Interviewer: The target is the anti-adapter protein IraM from Enterobacteriaceae: MEWKVVETIASPESGTIFCKVETQYGLNYILWLKGDYYVRTGEIITTSNRGILINDRRRRVWIAQAMPFTSIGWMGFKQKNACPRQPARDGSSVHG

The starting nanobody, numbered sequentially along its chain, is: QVQLVESGGGSVQAGGSLRLSCAASGKTFSLQILGWFRQAPGKEREGVAALLRILGLTYYADSVKGRFTVSLDNAKNTVYLQMNSLKPEDTALYYCAAARRIGLWFFDPKEYDYWGQGTQVTVSA

Predicted starting complex, target first:
């Protein structure tokens, strides 16, 4: 199974990266990722009997929760985690 | 705060089938991954099958793929392992396991928080 990361929201307060992911079959999920790796938009999460890989590499992350995507839920994560950091020049979210 | 109890083990001849059950009780709503492991005498515990509870995705060890099917009945909080085309090398003590998070390795026992007592499966030639 492959999940394309289409958007991320960092939550420094909880140490969580919320990932909107899209499967190759068009289903969308929200994953709550924790660990030492900051997952970015455009990366591919692969799941198999070998576990979780990100762009074909083992990273120190785990999925604390997974849920079906809803626009209301995702907008809630975005609003709760909005910060004074300026948006990217093309409208993408940028941290740092 | 979660208890797992396996049942359905027994003896069968090669080519036979068995269905294992794992009844979960307690705070089962928090579980994100459910797994089946097995341990033959003198060997290390190995992963057999895993199920990501919310996503409904399943994964299998290469040695059992196509023969075993893991499933979940959410209403009964029960995980099943349907084992078909059994071979003598499938003989082992089978354990149900569960975790509150989906770790890096679906078949690493250290990634699981809760374990059952095990149920014996014996497959004779």
């Amino acid at each position: 199974m492959e999940w394309k990361v289409v958007e991320t929201i960092a939550s420094p307060e909880s140490g969580t990266i919320f990932c909107k992911v899209e499967t190759q079959y068009g289903l969308n999920y929200i994953l709550w990722l924790k660990g030492d790796y900051y997952v970015r938009t455009g990366e591919i999460i692969t799941t198999s009997n070998r576990g979780i890989l990100i762009n074909d590499r083992r990273r120190r992350v785990w999925i604390a929760q997974a849920m079906p995507f809803t626009s209301i839920g995702w907008m809630g994560f975005k609003q709760k985690n909005a910060c004074p950091r300026q948006p990217a020049r093309d409208g993408s979210s940028v941290h740092g | 705060q979660v208890q797992l109890v396996e049942s359905g083990g027994g003896s069968v001849q090669a080519g036979g089938s068995l269905r294992l059950s794992c009844a979960a009780s307690g705070k089962t709503f928090s579980l994100q991954i459910l797994g089946w492991f097995r341990q033959a005498p003198g060997k290390e515990r190995e992963g057999v099958a895993a199920l990501l509870r919310i996503l409904g995705l399943t994964y299998y060890a290469d040695s059992v793929k196509g023969r075993f099917t893991v499933s979940l009945d959410n209403a009964k909080n029960t995980v099943y392992l349907q084992m078909n085309s059994l071979k003598p090398e499938d003989t082992a003590l089978y354990y149900c396991a569960a975790a509150r998070r989906i770790g890096l390795w679906f078949f690493d026992p250290k990634e699981y928080d809760y374990w059952g007592q095990g149920t014996q499966v014996t497959v004779s030639a």

Designer: All structures and binding effects here are computed, not measured.

Interviewer: The first step changes the binder's glutamine 32 to arginine in CDR1, where it rests against the target's Gln65. Assess whether this damages predicted binding.

Designer: It does; binding suffers, and the model finds no reliable pose. A longer, charged side chain may fit poorly here.

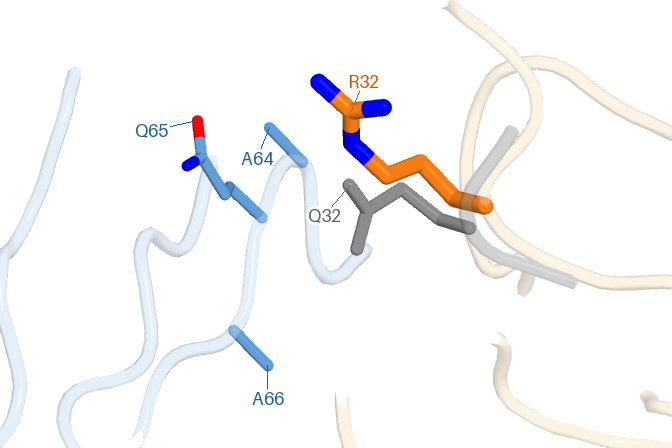
Glutamine 32 to arginine near Ala64, Gln65 and Ala66, with the old side chain gray, the new orange and target residues blue. Dashes in these pictures mark polar contacts in a single prediction; some don't hold up in repeat predictions, and the text doesn't count them.

Interviewer: In CDR3, Leu104 forms a backbone hydrogen bond with the target's Ile52 and touches its Arg58. Does leucine 104 to asparagine make the binder less effective?

Designer: No, it's predicted to be far more effective, and becomes the running best. Asn104 keeps the Ile52 bond and adds hydrogen bonds to the target's Arg58 and the backbone of Arg59. The binder's Ile54 also gains contacts, while its Gln32 loosens. A compact, turn-friendly residue probably suits this polar loop better than leucine.

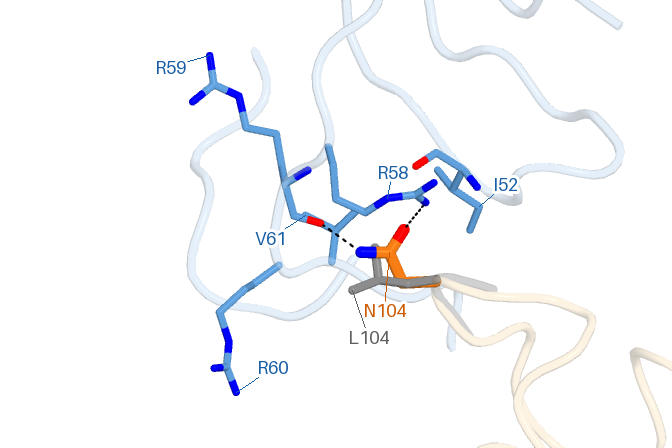
Leucine 104 to asparagine, with the target's Ile52, Arg58, Arg59 and Val61.

Interviewer: Gln32 now only grazes the target's Ala64, Gln65 and Ala66. Is the glutamine 32 to aspartate variant a stronger binder?

Designer: No, it's predicted to be much weaker, with no dependable pose. Both charges fare badly, suggesting that this spot prefers a neutral residue.

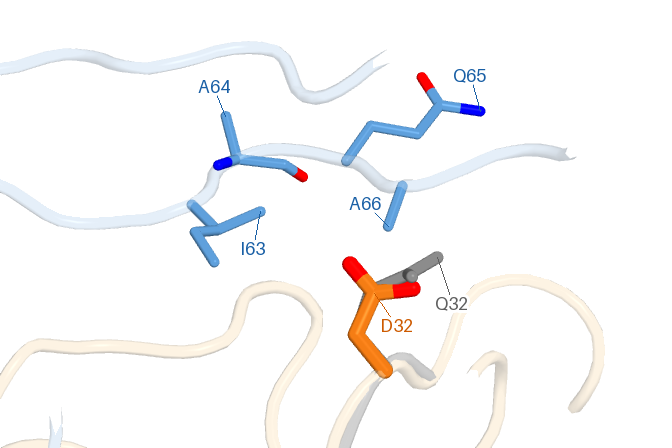
Glutamine 32 to aspartate, overlaid on the earlier pose, near the target's Ile63 through Ala66.

Interviewer: Arg101 in CDR3 lies against the target's Trp62. Characterise the outcome of arginine 101 to aspartate.

Designer: Severely impaired binding is predicted. Asp101 still touches Trp62, but the binder's Ile54 loses the target's Met67. A short carboxylate is probably a poor partner for an aromatic ring.

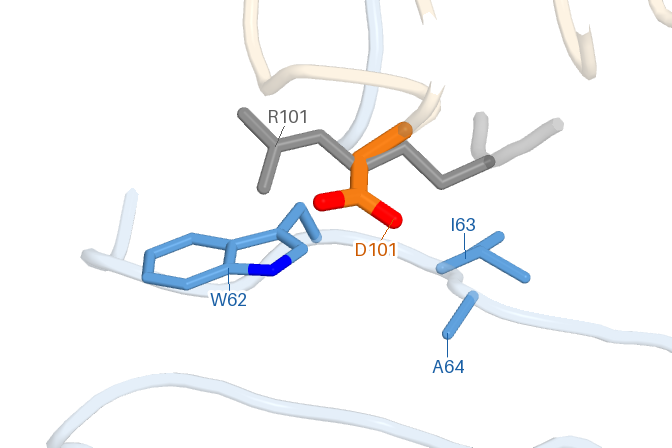
Arginine 101 to aspartate, with the target's Trp62, Ile63 and Ala64.

Interviewer: Phe107 in CDR3 contacts the target's Asn49. Assess whether phenylalanine 107 to tyrosine harms binding.

Designer: It does in the prediction. Tyr107 only brushes Asn49, and its neighbour Phe106 loses the target's Ser48. The added hydroxyl may shift the ring and disturb the loop.

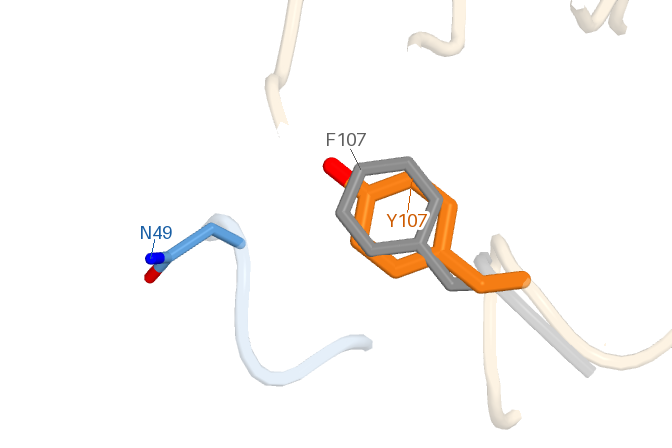
Phenylalanine 107 to tyrosine beside the target's Asn49.

Interviewer: Back at Arg101, against the target's Trp62, does arginine 101 to lysine make the binder less effective?

Designer: Yes, far less, by prediction. Lysine still reaches Trp62, but the binder's Ile54 and Ile102 lose their packing with the target's Met67 and Ile63. Positive charge alone isn't enough; arginine's flat tip may lie against the ring more comfortably.

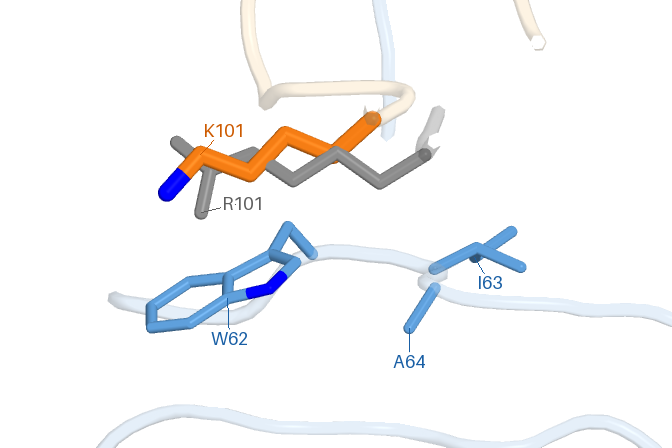
Arginine 101 to lysine, with the target's Trp62, Ile63 and Ala64.

Interviewer: Trp105 in CDR3 leans on the target's Arg50 and Arg58. Does tryptophan 105 to aspartate give a stronger binder?

Designer: No, the prediction is much weaker, and the pose is uncertain. An acid looks attractive beside two arginines, but they probably favor a broad aromatic surface to stack on.

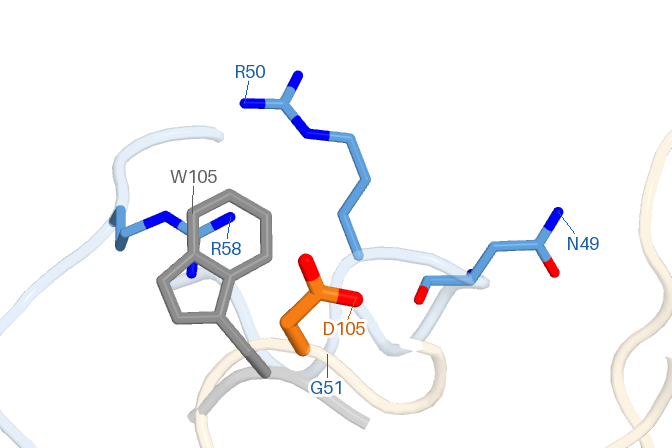
Tryptophan 105 to aspartate, with the target's Asn49, Arg50, Gly51 and Arg58.

Interviewer: Ile102 in CDR3 touches the target's Ile63, and their backbones share a hydrogen bond. Characterise the outcome of isoleucine 102 to proline.

Designer: Predicted binding is badly impaired, with no trustworthy pose. Proline lacks an amide hydrogen and restricts the backbone, which likely disrupts pairing with that target strand.

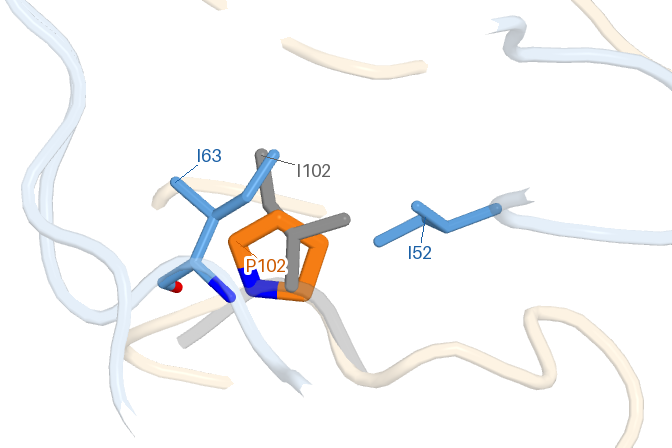
Isoleucine 102 to proline, overlaid on the earlier pose, with the target's Ile52 and Ile63.

Interviewer: Phe107 still rests on the target's Asn49. Assess whether phenylalanine 107 to asparagine damages binding.

Designer: It does; predicted binding suffers greatly, and the model cannot place the binder with confidence. Taken with tyrosine, this suggests the position wants a nonpolar ring despite its polar neighbour.

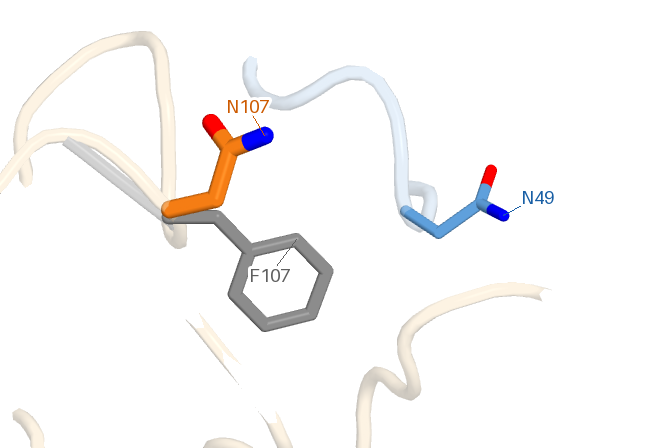
Phenylalanine 107 to asparagine, overlaid on the earlier pose, beside the target's Asn49.

Interviewer: Does arginine 101 to methionine, again facing the target's Trp62, make the binder less effective?

Designer: No, it's predicted to be more effective, and joins Asn104 in the running best. Met101 touches both Trp62 and Ala64, and the binder's Glu111 gains a hydrogen bond to Trp62. Elsewhere, the binder's Trp105 shifts contacts and its Asp62 loses a bond to the target's Asn49. An uncharged, flexible chain probably suits this hydrophobic patch better than any of the charged ones.

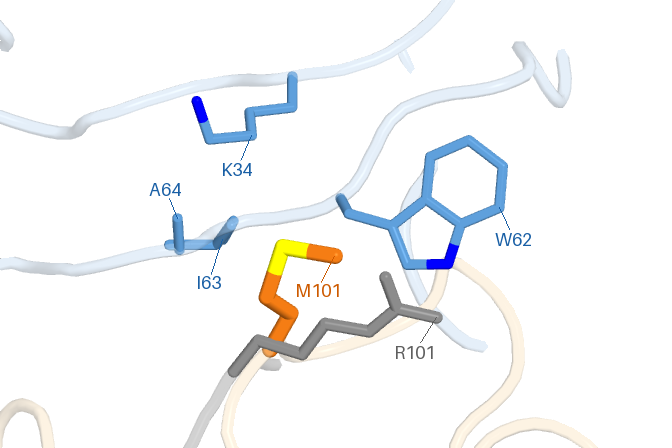
Arginine 101 to methionine, with the target's Lys34, Trp62, Ile63 and Ala64.

Interviewer: Leu55 in CDR2 sits against the target's Trp3 and Tyr29. Is the leucine 55 to alanine variant stronger?

Designer: No, it's expected to bind about as well, so leucine stays. Alanine loses Trp3 and scarcely reaches Tyr29, suggesting those contacts contribute little.

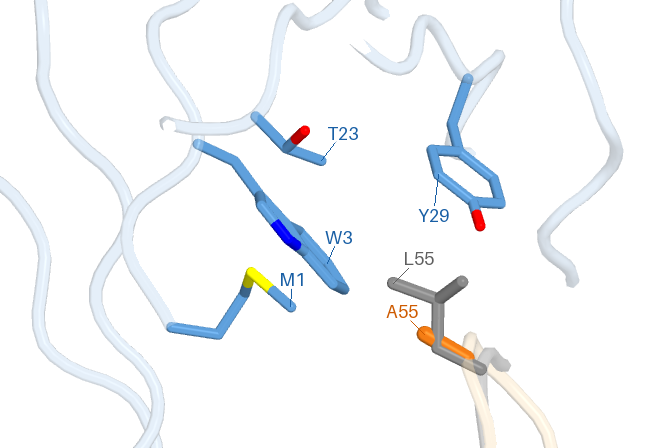
Leucine 55 to alanine, with the target's Met1, Trp3, Thr23 and Tyr29.

Interviewer: Asn104 hydrogen-bonds to the target's Ile52, Arg58 and Arg59. Characterise the outcome of asparagine 104 to proline.

Designer: Improved binding is predicted, making this the running best, with Met101 retained. Pro104 gives up the Arg59 bond but keeps its backbone bonds to Ile52 and Arg58, and packs against Arg58 and Trp62. The binder's Asp62 regains its bond to the target's Asn49. Proline may hold the loop in a favorable turn, so shape seems to matter more here than side-chain polarity.

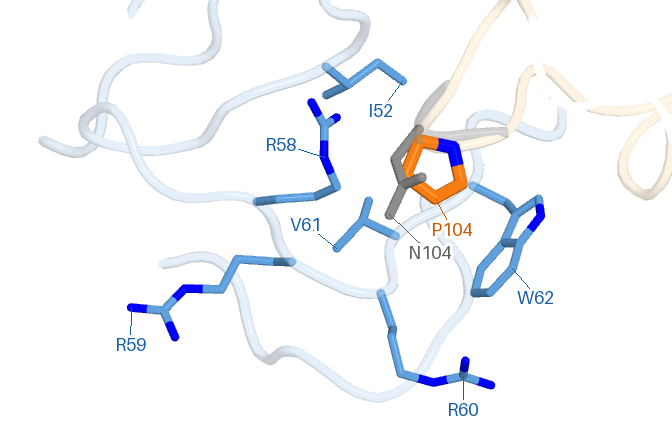
Asparagine 104 to proline, with the target's Ile52, Arg58, Arg59 and Trp62.

Interviewer: Ile102 still pairs with the target's Ile63 through backbone and side chain. Assess whether isoleucine 102 to histidine harms binding.

Designer: It does, heavily, in the prediction, and no convincing pose emerges. Histidine can make backbone bonds, so isoleucine's branched, hydrophobic side chain probably matters too.

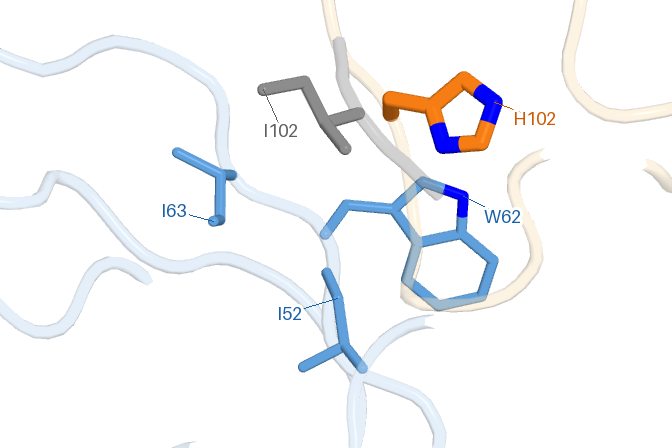
Isoleucine 102 to histidine, overlaid on the earlier pose, with the target's Ile52, Trp62 and Ile63.

Interviewer: Glu111 in CDR3 touches and hydrogen-bonds to the target's Trp62. Does glutamate 111 to aspartate make the binder less effective?

Designer: No, it's modelled as about equally effective, and glutamate stays. Asp111 keeps both interactions, though the binder's Pro104 loses its packing with the target's Arg58. Either acid apparently reaches the tryptophan.

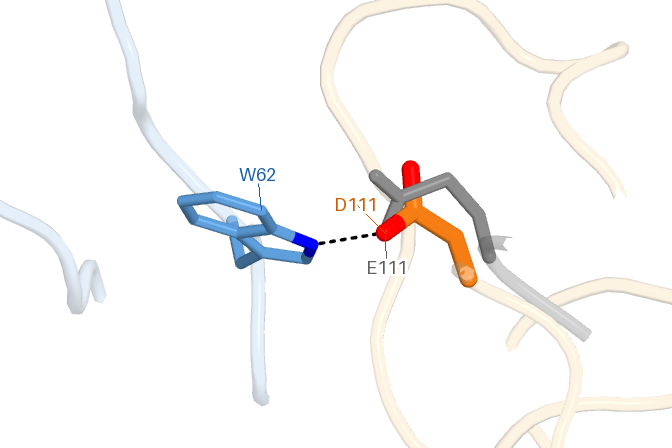
Glutamate 111 to aspartate beside the target's Trp62.

Interviewer: Returning to Leu55, against the target's Trp3 and Tyr29, does leucine 55 to phenylalanine give a stronger binder?

Designer: No, predicted binding is about the same, so leucine remains. The ring additionally reaches the target's Leu31 and Ala66, while the binder's Ile54 loses Trp3. As with alanine, size seems to matter little here.

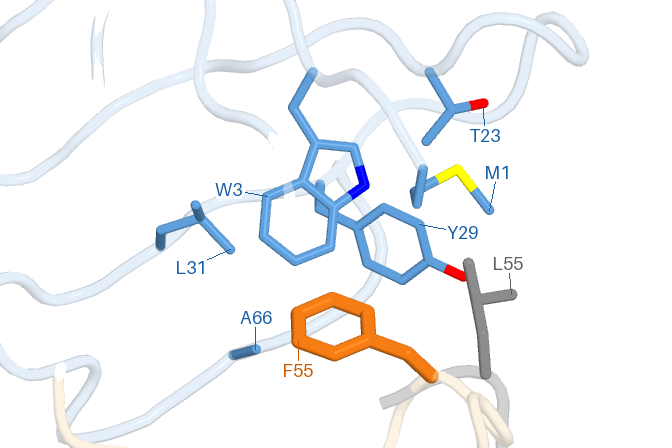
Leucine 55 to phenylalanine, with the target's Trp3, Tyr29, Leu31 and Ala66.

Interviewer: Tyr59 in CDR2 hydrogen-bonds to the target's Thr47 and lies along Thr47, Ser48 and Asn49. Characterise the outcome of tyrosine 59 to valine.

Designer: Impaired binding is predicted. Valine loses the Thr47 bonds and only skims Ser48 and Asn49, probably because it lacks both reach and a hydroxyl.

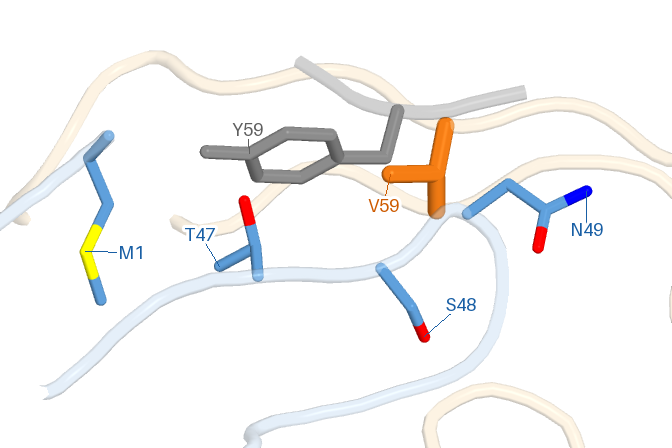
Tyrosine 59 to valine, with the target's Met1, Thr47, Ser48 and Asn49.

Interviewer: Which design comes out best overall?

Designer: The one with two substitutions from the start, arginine 101 to methionine and leucine 104 to proline. It has a confidently modelled interface and far better predicted binding: QVQLVESGGGSVQAGGSLRLSCAASGKTFSLQILGWFRQAPGKEREGVAALLRILGLTYYADSVKGRFTVSLDNAKNTVYLQMNSLKPEDTALYYCAAARMIGPWFFDPKEYDYWGQGTQVTVSA

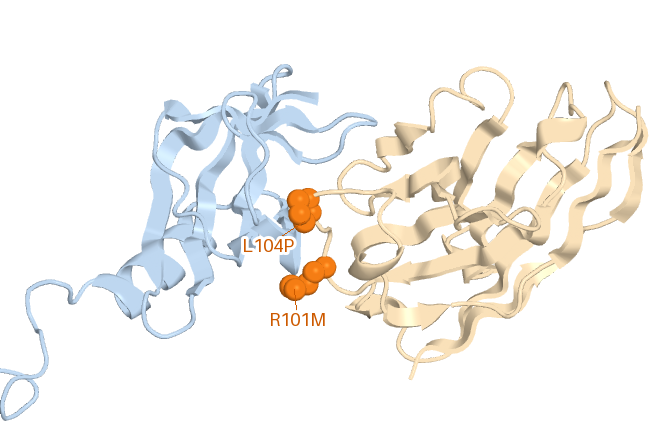
The final complex, with the target pale blue, the binder pale orange and the changed side chains as orange spheres.

Interviewer: What does this target want from a binder?

Designer: The predictions favor a largely hydrophobic CDR3 whose backbone bonds to the target's Ile52, Arg58 and Ile63. On the binder, they favor methionine at 101 against the target's Trp62, isoleucine at 102, proline at 104, tryptophan at 105 by the target's Arg58, and phenylalanine at 107 by its Asn49. Tyr59 is worth keeping for its hydrogen bonds to the target's Thr47. The binder's Phe106 also sits in the interface, but is untested.

Position 55 tolerates small or large nonpolar residues, and 111 takes either acid. The predictions argue against charge at 32 or 101, proline or histidine at 102, aspartate at 105, added polarity at 107, and valine at 59.